The binder covered a surface near the C-terminal end of the target sequence, where a short strand and its flanking loops presented exposed backbone, several hydrophobic side chains and a pair of arginines. The target was a pentapeptide repeat-containing protein from Enterobacterales, possibly a single domain of it.

Target sequence: MTLALVGEKIDRNRLTGEKVENSTFFNCDFSGADLIGTEFIGCQFYARESQKGCNFSLAMLKDDIFKSCDLSMADFRNVSALGIEIRHGRAQGADFS

Starting minibinder, 88 residues: MIDIYDLLKAIAKYKVEDLYIDEDKVIFLKNGVAAELIIEEDGVTIILTDEKGNKVKEKVPNAELSLEKLKKELKKFLIENGVINENE

This is the structural model for those sequences.
């Protein structure tokens, strides 16, 4: 699927296991989202004009794939990330504390 | 076992100038030095490349590998090579 979302809260199961391609998520809230097995390909999670990234805190990212994505300024605190794959990713200023 | 997320946690406290991730490798810039952390079958390899292209390399072997040990050895290696000071 292809999406273009701005400032939205992503419902827990909206994207679970989906293949999400060439999509933009500007300042979106993925906190606590079930993204197990979700594939993000060519997606932008960083809004350069506002310098804001997406919130992935507490998200379930088990077996999640980020390929050719911009994860800059994203909040990745307290995620479940077993089996996560990130390929050709940029993550300037992302928080993995 | 250390995964890619653990590599990202190990560098989280440093304010890096750039950050790239490719599978089992994390690459960042800090104070003009390019650093690579690579998950390999026998441990995590740390490579520092200065502005002139000179490289130094260290391995944290699996037998000693934990997130805490990786953080400690990374900090030590960055200090030894002048990338950060002891107060960072």
């Amino acid at each position: 699927m292809t999406l273009a979302l701005v400032g939205e809260k992503i419902d827990r199961n909206r994207l679970t296991g989906e293949k999400v391609e060439n999509s933009t998520f500007f300042n979106c809230d993925f906190s606590g989202a079930d993204l197990i097995g979700t594939e993000f390909i060519g997606c932008q999670f960083y809004a350069r004009e506002s310098q804001k990234g997406c919130n992935f805190s507490l998200a379930m990212l088990k077996d999640d794939i980020f390929k050719s994505c911009d994860l800059s300024m994203a909040d990745f605190r307290n995620v479940s990330a077993l089996g996560i794959e990130i390929r050709h990713g940029r993550a300037q200023g992302a928080d993995f504390s | 076992m250390i995964d890619i997320y653990d590599l990202l946690k190990a560098i989280a406290k440093y304010k890096v100038e750039d950050l790239y991730i490719d599978e089992d490798k994390v690459i960042f810039l800090k104070n003009g030095v390019a650093a690579e952390l690579i998950i390999e079958e026998d441990g995590v390899t740390i490579i520092l490349t200065d502005e002139k292209g000179n490289k130094v390399k260290e391995k944290v072997p699996n037998a000693e590998l934990s997130l805490e040990k990786l953080k400690k050895e990374l900090k030590k290696f960055l200090i030894e090579n002048g990338v950060i000071n002891e107060n960072e």

Every structure and binding effect described here was inferred by computation, not observed in an experiment. The binder's first helix lay against target F96 and its neighbours, while its first strand made backbone hydrogen bonds along the target from H88 to Q92. Each candidate carried substitutions in the binder and was compared with the template, the best design up to that point.

The first candidate carried I21→F. In the binder's strand, I21 rested against target I86 and paired its backbone with target H88 and G89. If tested, this candidate was expected to fall far behind the template. No reliable bound arrangement emerged, perhaps because a rigid ring could not fit so close to the paired backbones.

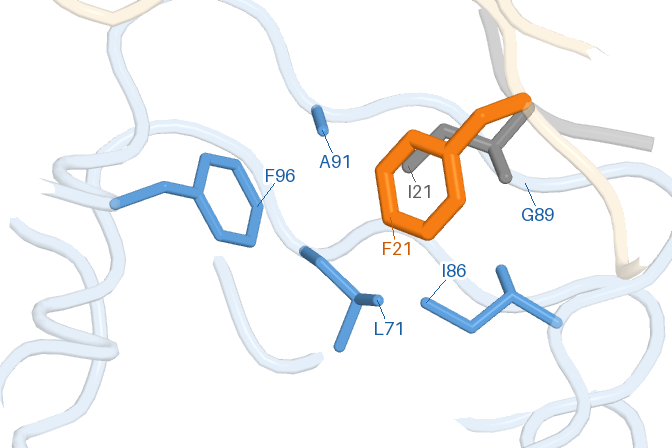
I21→F laid onto the template's pose near target I86, A91 and F96, with the old side chain gray, the new one orange and target residues blue. The close-ups each come from a single predicted structure, whose polar contacts are dashed; the text counts only contacts that most of the models share.

L8→D altered the binder's helix, where leucine had touched target F96. The predicted grip was greatly loosened, and the binder could not be placed with confidence. Burying a carboxylate against an aromatic ring probably cost hydration and returned little.

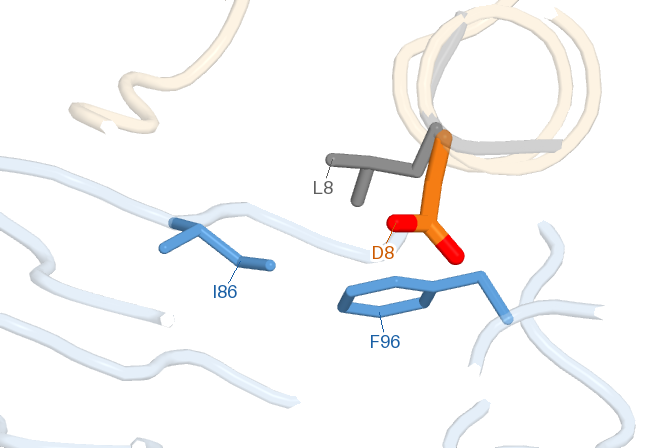
L8→D overlaid on the template's pose beside target I86 and F96.

L19→F changed a strand residue that met target A91 through both packing and a backbone hydrogen bond. Under this substitution, the modelled interface became much weaker and its geometry uncertain. Since both residues were hydrophobic, size or shape was the likely difficulty.

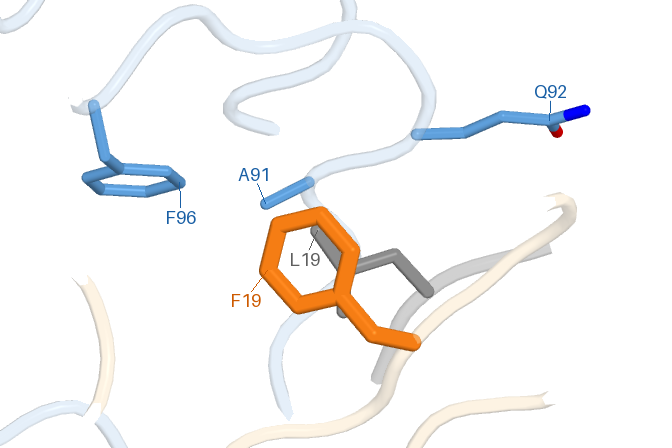
L19→F with target A91, Q92 and F96.

V16→M, E17→K and E23→D came together. Binder V16, in a loop, grazed target Q92, and strand residue E17 had a backbone hydrogen bond to that glutamine. Binder E23, in the loop after the strand, paired with the backbone of target I86 and formed a salt bridge with target R87. The computed result was a large regression from the template. Without a trustworthy complex, the loss could not be assigned to any one substitution.

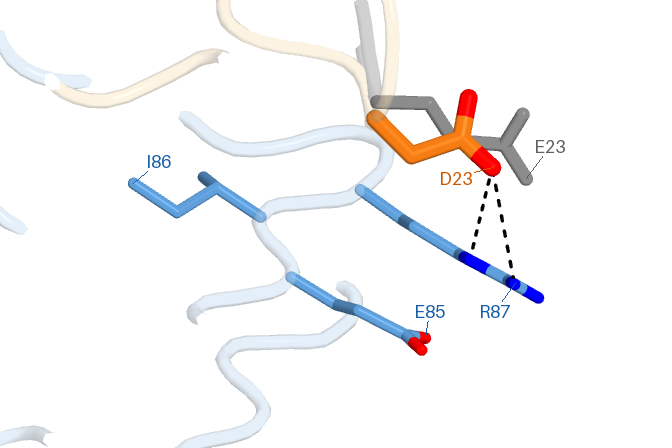
E23→D with target E85, I86 and R87.

L8→Q placed a neutral amide at the helix position that touched target F96. In a test, it was predicted to trail the template badly. No clear binding mode was found, which suggested that even an uncharged polar group was a poor replacement for leucine's hydrocarbon surface.

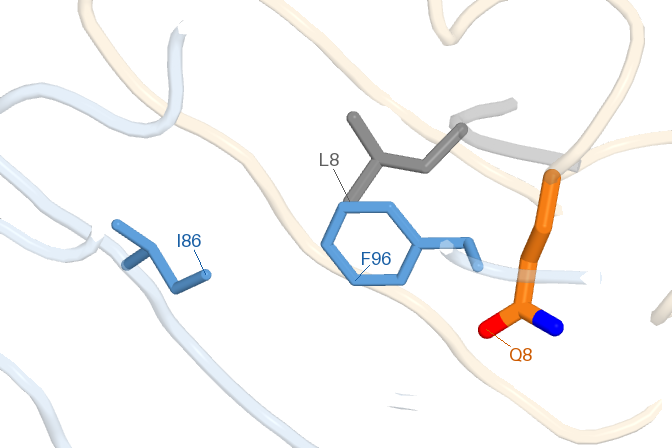
L8→Q beside target I86 and F96.

V16→Q, E17→V and D18→A altered the entrance to the binder's strand. The first two positions lay by target Q92, and D18 formed a salt bridge with target R90. The computed hold slackened greatly, leaving no dependable placement. Alanine could not keep the salt bridge, a plausible cost, although its effect was not isolated.

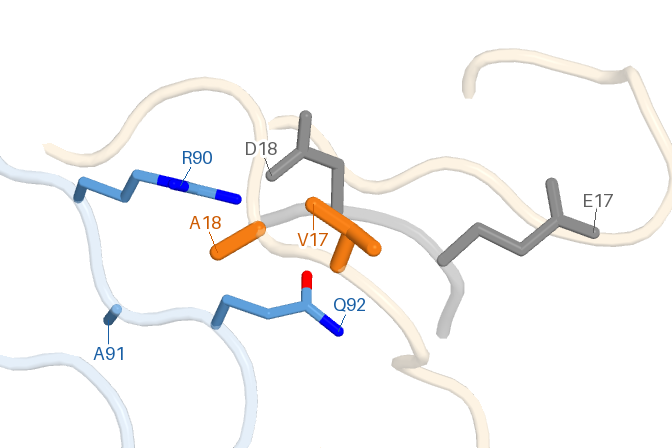
D18→A and E17→V superimposed on the template's pose near target R90, A91 and Q92.

L8→Y exchanged the helix leucine facing target F96 for an aromatic residue. With tyrosine there, the interface was predicted to become far weaker, and its structure remained unresolved. Aromatic rings can pack well together, but this one may have been too bulky. Taken with aspartate and glutamine, it pointed to a need for a moderately sized, nonpolar side chain.

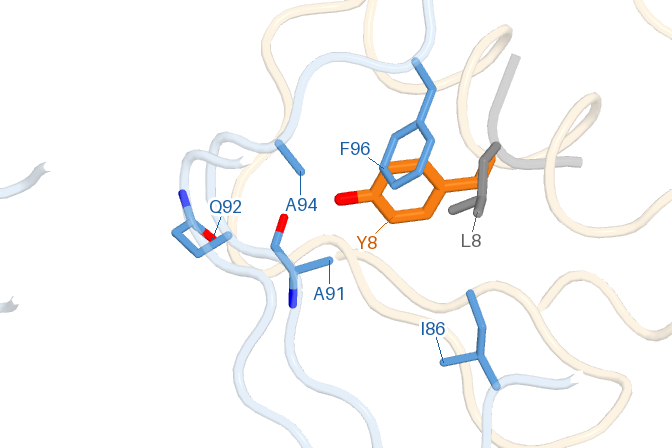
L8→Y laid onto the template's pose among target I86, A91, A94 and F96.

The next candidate combined A12→Q, D18→S and D22→L. Binder A12, in the helix, touched target S97. In the binder's strand, D18 paired with target R90, and D22 brushed target I86, R87 and H88. The prediction was a steep step down from the template, with no convincing complex. Crowding at position 12 or the missing salt bridge could have contributed.

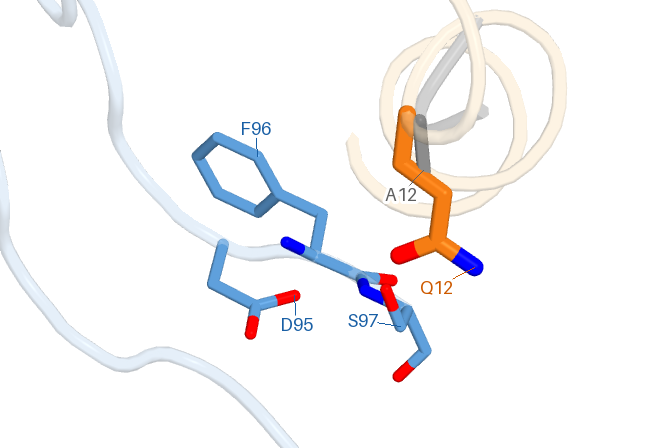
A12→Q overlaid on the template's pose near target D95, F96 and S97.

Y5→E and K9→S, both in the helix, were also combined with D22→L. Binder Y5 lay against target V79, A81 and F96 and hydrogen-bonded to the backbone of target F76, whereas binder K9 and D22 made only glancing contacts. If tested, this candidate was expected to finish far behind. Its position on the target was uncertain. Trading a ring for a charge in a hydrophobic patch was a likely cause, though the substitutions were not separated.

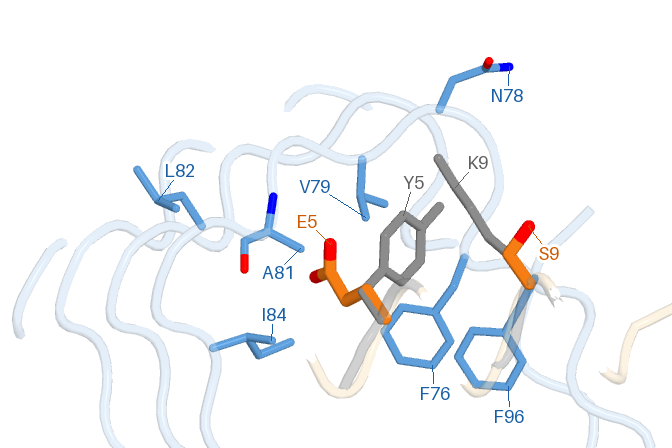
Y5→E and K9→S on the template's pose, with target F76, V79, A81 and F96.

A12→S added a hydroxyl to the small helix residue beside target S97. The binder's predicted grip was thereby tightened. Serine kept that contact and also reached target F96, so a little extra volume may have improved the fit against this loop. This candidate became the template.

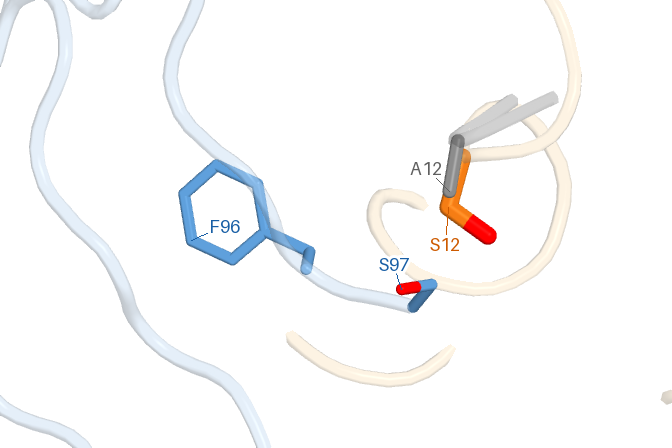
A12→S beside target F96 and S97.

S12→Q lengthened the same side chain, which now touched target F96 and S97. Under this substitution, the computed interface became much weaker. Glutamine lay against target D95 and F96 and hydrogen-bonded to the latter's backbone, but left target S97. Its length probably suited the space poorly, whatever the new bond contributed, and serine was retained.

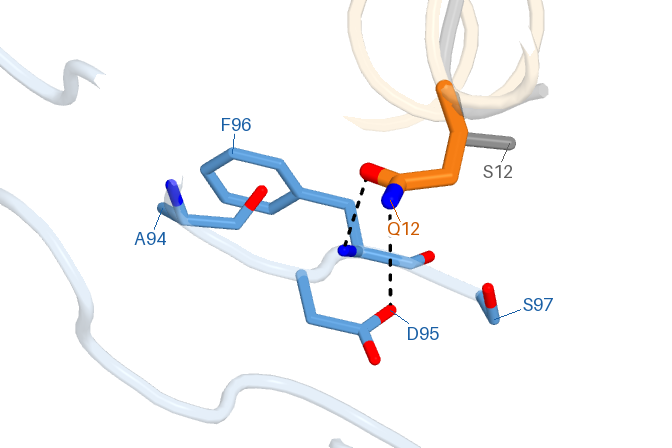
S12→Q with target D95, F96 and S97.

D18→W, L19→R and I21→H changed the strand together. Binder D18 had contacted target R90 and Q92, while binder L19 and I21 had rested on target A91 and I86, respectively. The modelled outcome was a severe regression, without a credible bound structure. Removing a salt bridge and putting polar groups at two hydrophobic positions were both plausible causes.

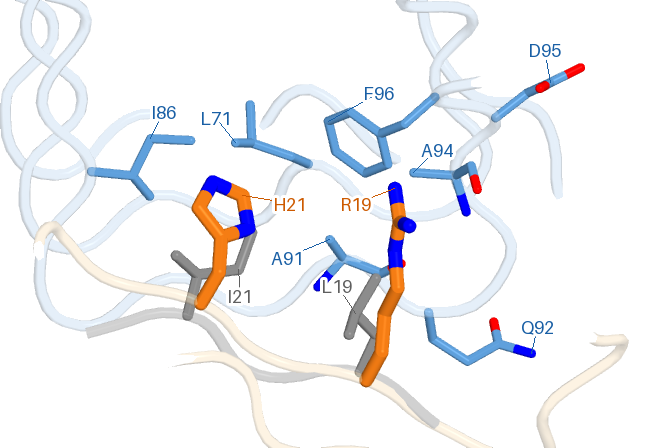
I21→H and L19→R laid onto the template's pose near target I86, A91 and F96.

Another candidate carried D3→E, K9→R and E23→K. Binder D3, in a loop, had no consistent partner, and helix residue K9 grazed target F96. Binder E23 paired with the backbone of target I86 and made a salt bridge with target R87, but also sat near the like charge of target E85. If tested, the combination was expected to come out ahead of the template.

Binder E3 now hydrogen-bonded to the backbone of target G83, R9 remained marginal, and K23 kept the backbone pairing without the salt bridge. Longer reach at position 3 or relief of repulsion at position 23 might have explained the gain, but neither was tried alone. All three substitutions were carried forward.

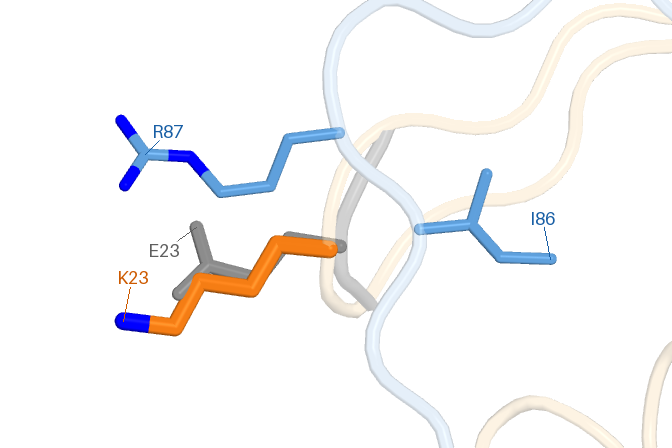
E23→K beside target I86 and R87.

I21→M, D22→I and K23→L altered the end of the binder's strand and the adjoining loop. These residues had hydrogen-bonded to the target backbone at I86, H88 and G89, and binder I21 had also leaned on target I86. The predicted grip was loosened sharply, and no docking could be trusted. Losing isoleucine's branched shape may have mattered, but the contacts could not settle the cause.

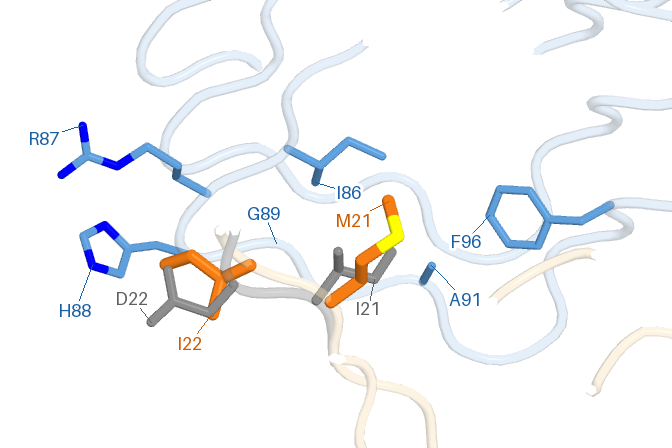
I21→M and D22→I superimposed on the template's pose along target I86, R87, H88 and G89.

Y20→D replaced the strand tyrosine that lay against target R90. With aspartate, the interface was computed to be far weaker. Binder D20 formed a salt bridge with that arginine, and binder R9 settled against target F96. However, binder S12, D18 and L19 lost their packing with target S97, Q92 and F96, respectively. The ring probably helped seat the binder in a way that another charge pair could not.

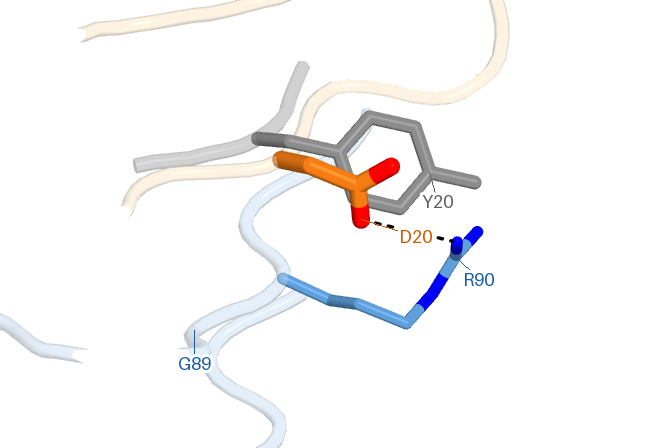
Y20→D with target G89 and R90.

Y5→F removed the hydroxyl from the helix tyrosine, which had hydrogen-bonded to the backbone of target F76 and touched target V79, A81 and F96. The predicted result was an improvement on the template. Phenylalanine gave up the hydrogen bond, kept the packing and extended it to target F76 and I84. A wholly nonpolar ring apparently fitted this patch better, and it was kept.

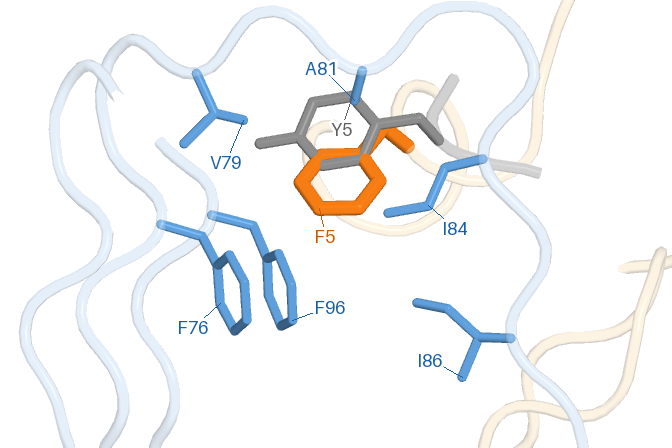
Y5→F among target F76, V79, A81, I84 and F96.

That candidate was the best overall. It differed from the start by D3→E, Y5→F, K9→R, A12→S and E23→K, ranked far above it in the predictions, and had a confidently modelled interface.

Final sequence: MIEIFDLLRAISKYKVEDLYIDKDKVIFLKNGVAAELIIEEDGVTIILTDEKGNKVKEKVPNAELSLEKLKKELKKFLIENGVINENE

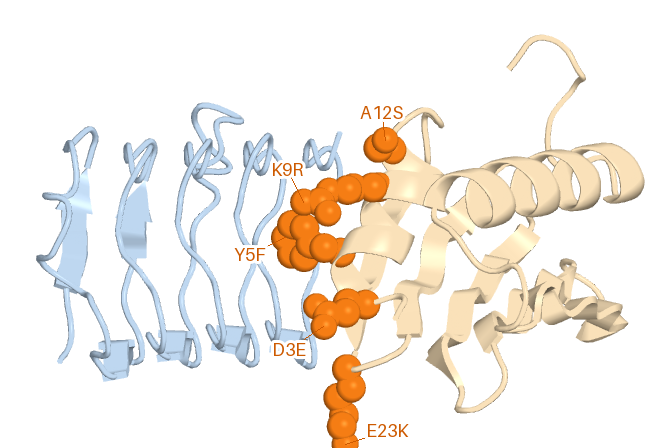
The whole final complex, with the target pale blue, the binder pale orange and side chains that differ from the start as orange spheres.

The predictions favored a binder whose helix gathered around target F96, with a nonpolar ring at position 5, leucine at 8 and a small serine at 12. They also favored backbone hydrogen bonding from binder positions 17 to 23, with aliphatic L19 and I21 for packing, and acidic D18 and aromatic Y20 against target R90. Binder E3, R9 and K23 were supported only as a group. The choices to avoid were aromatic rings at binder positions 8, 19 and 21, polar groups at 8, a long side chain such as glutamine at 12, and the exchange of the ring at 20 for a short acid.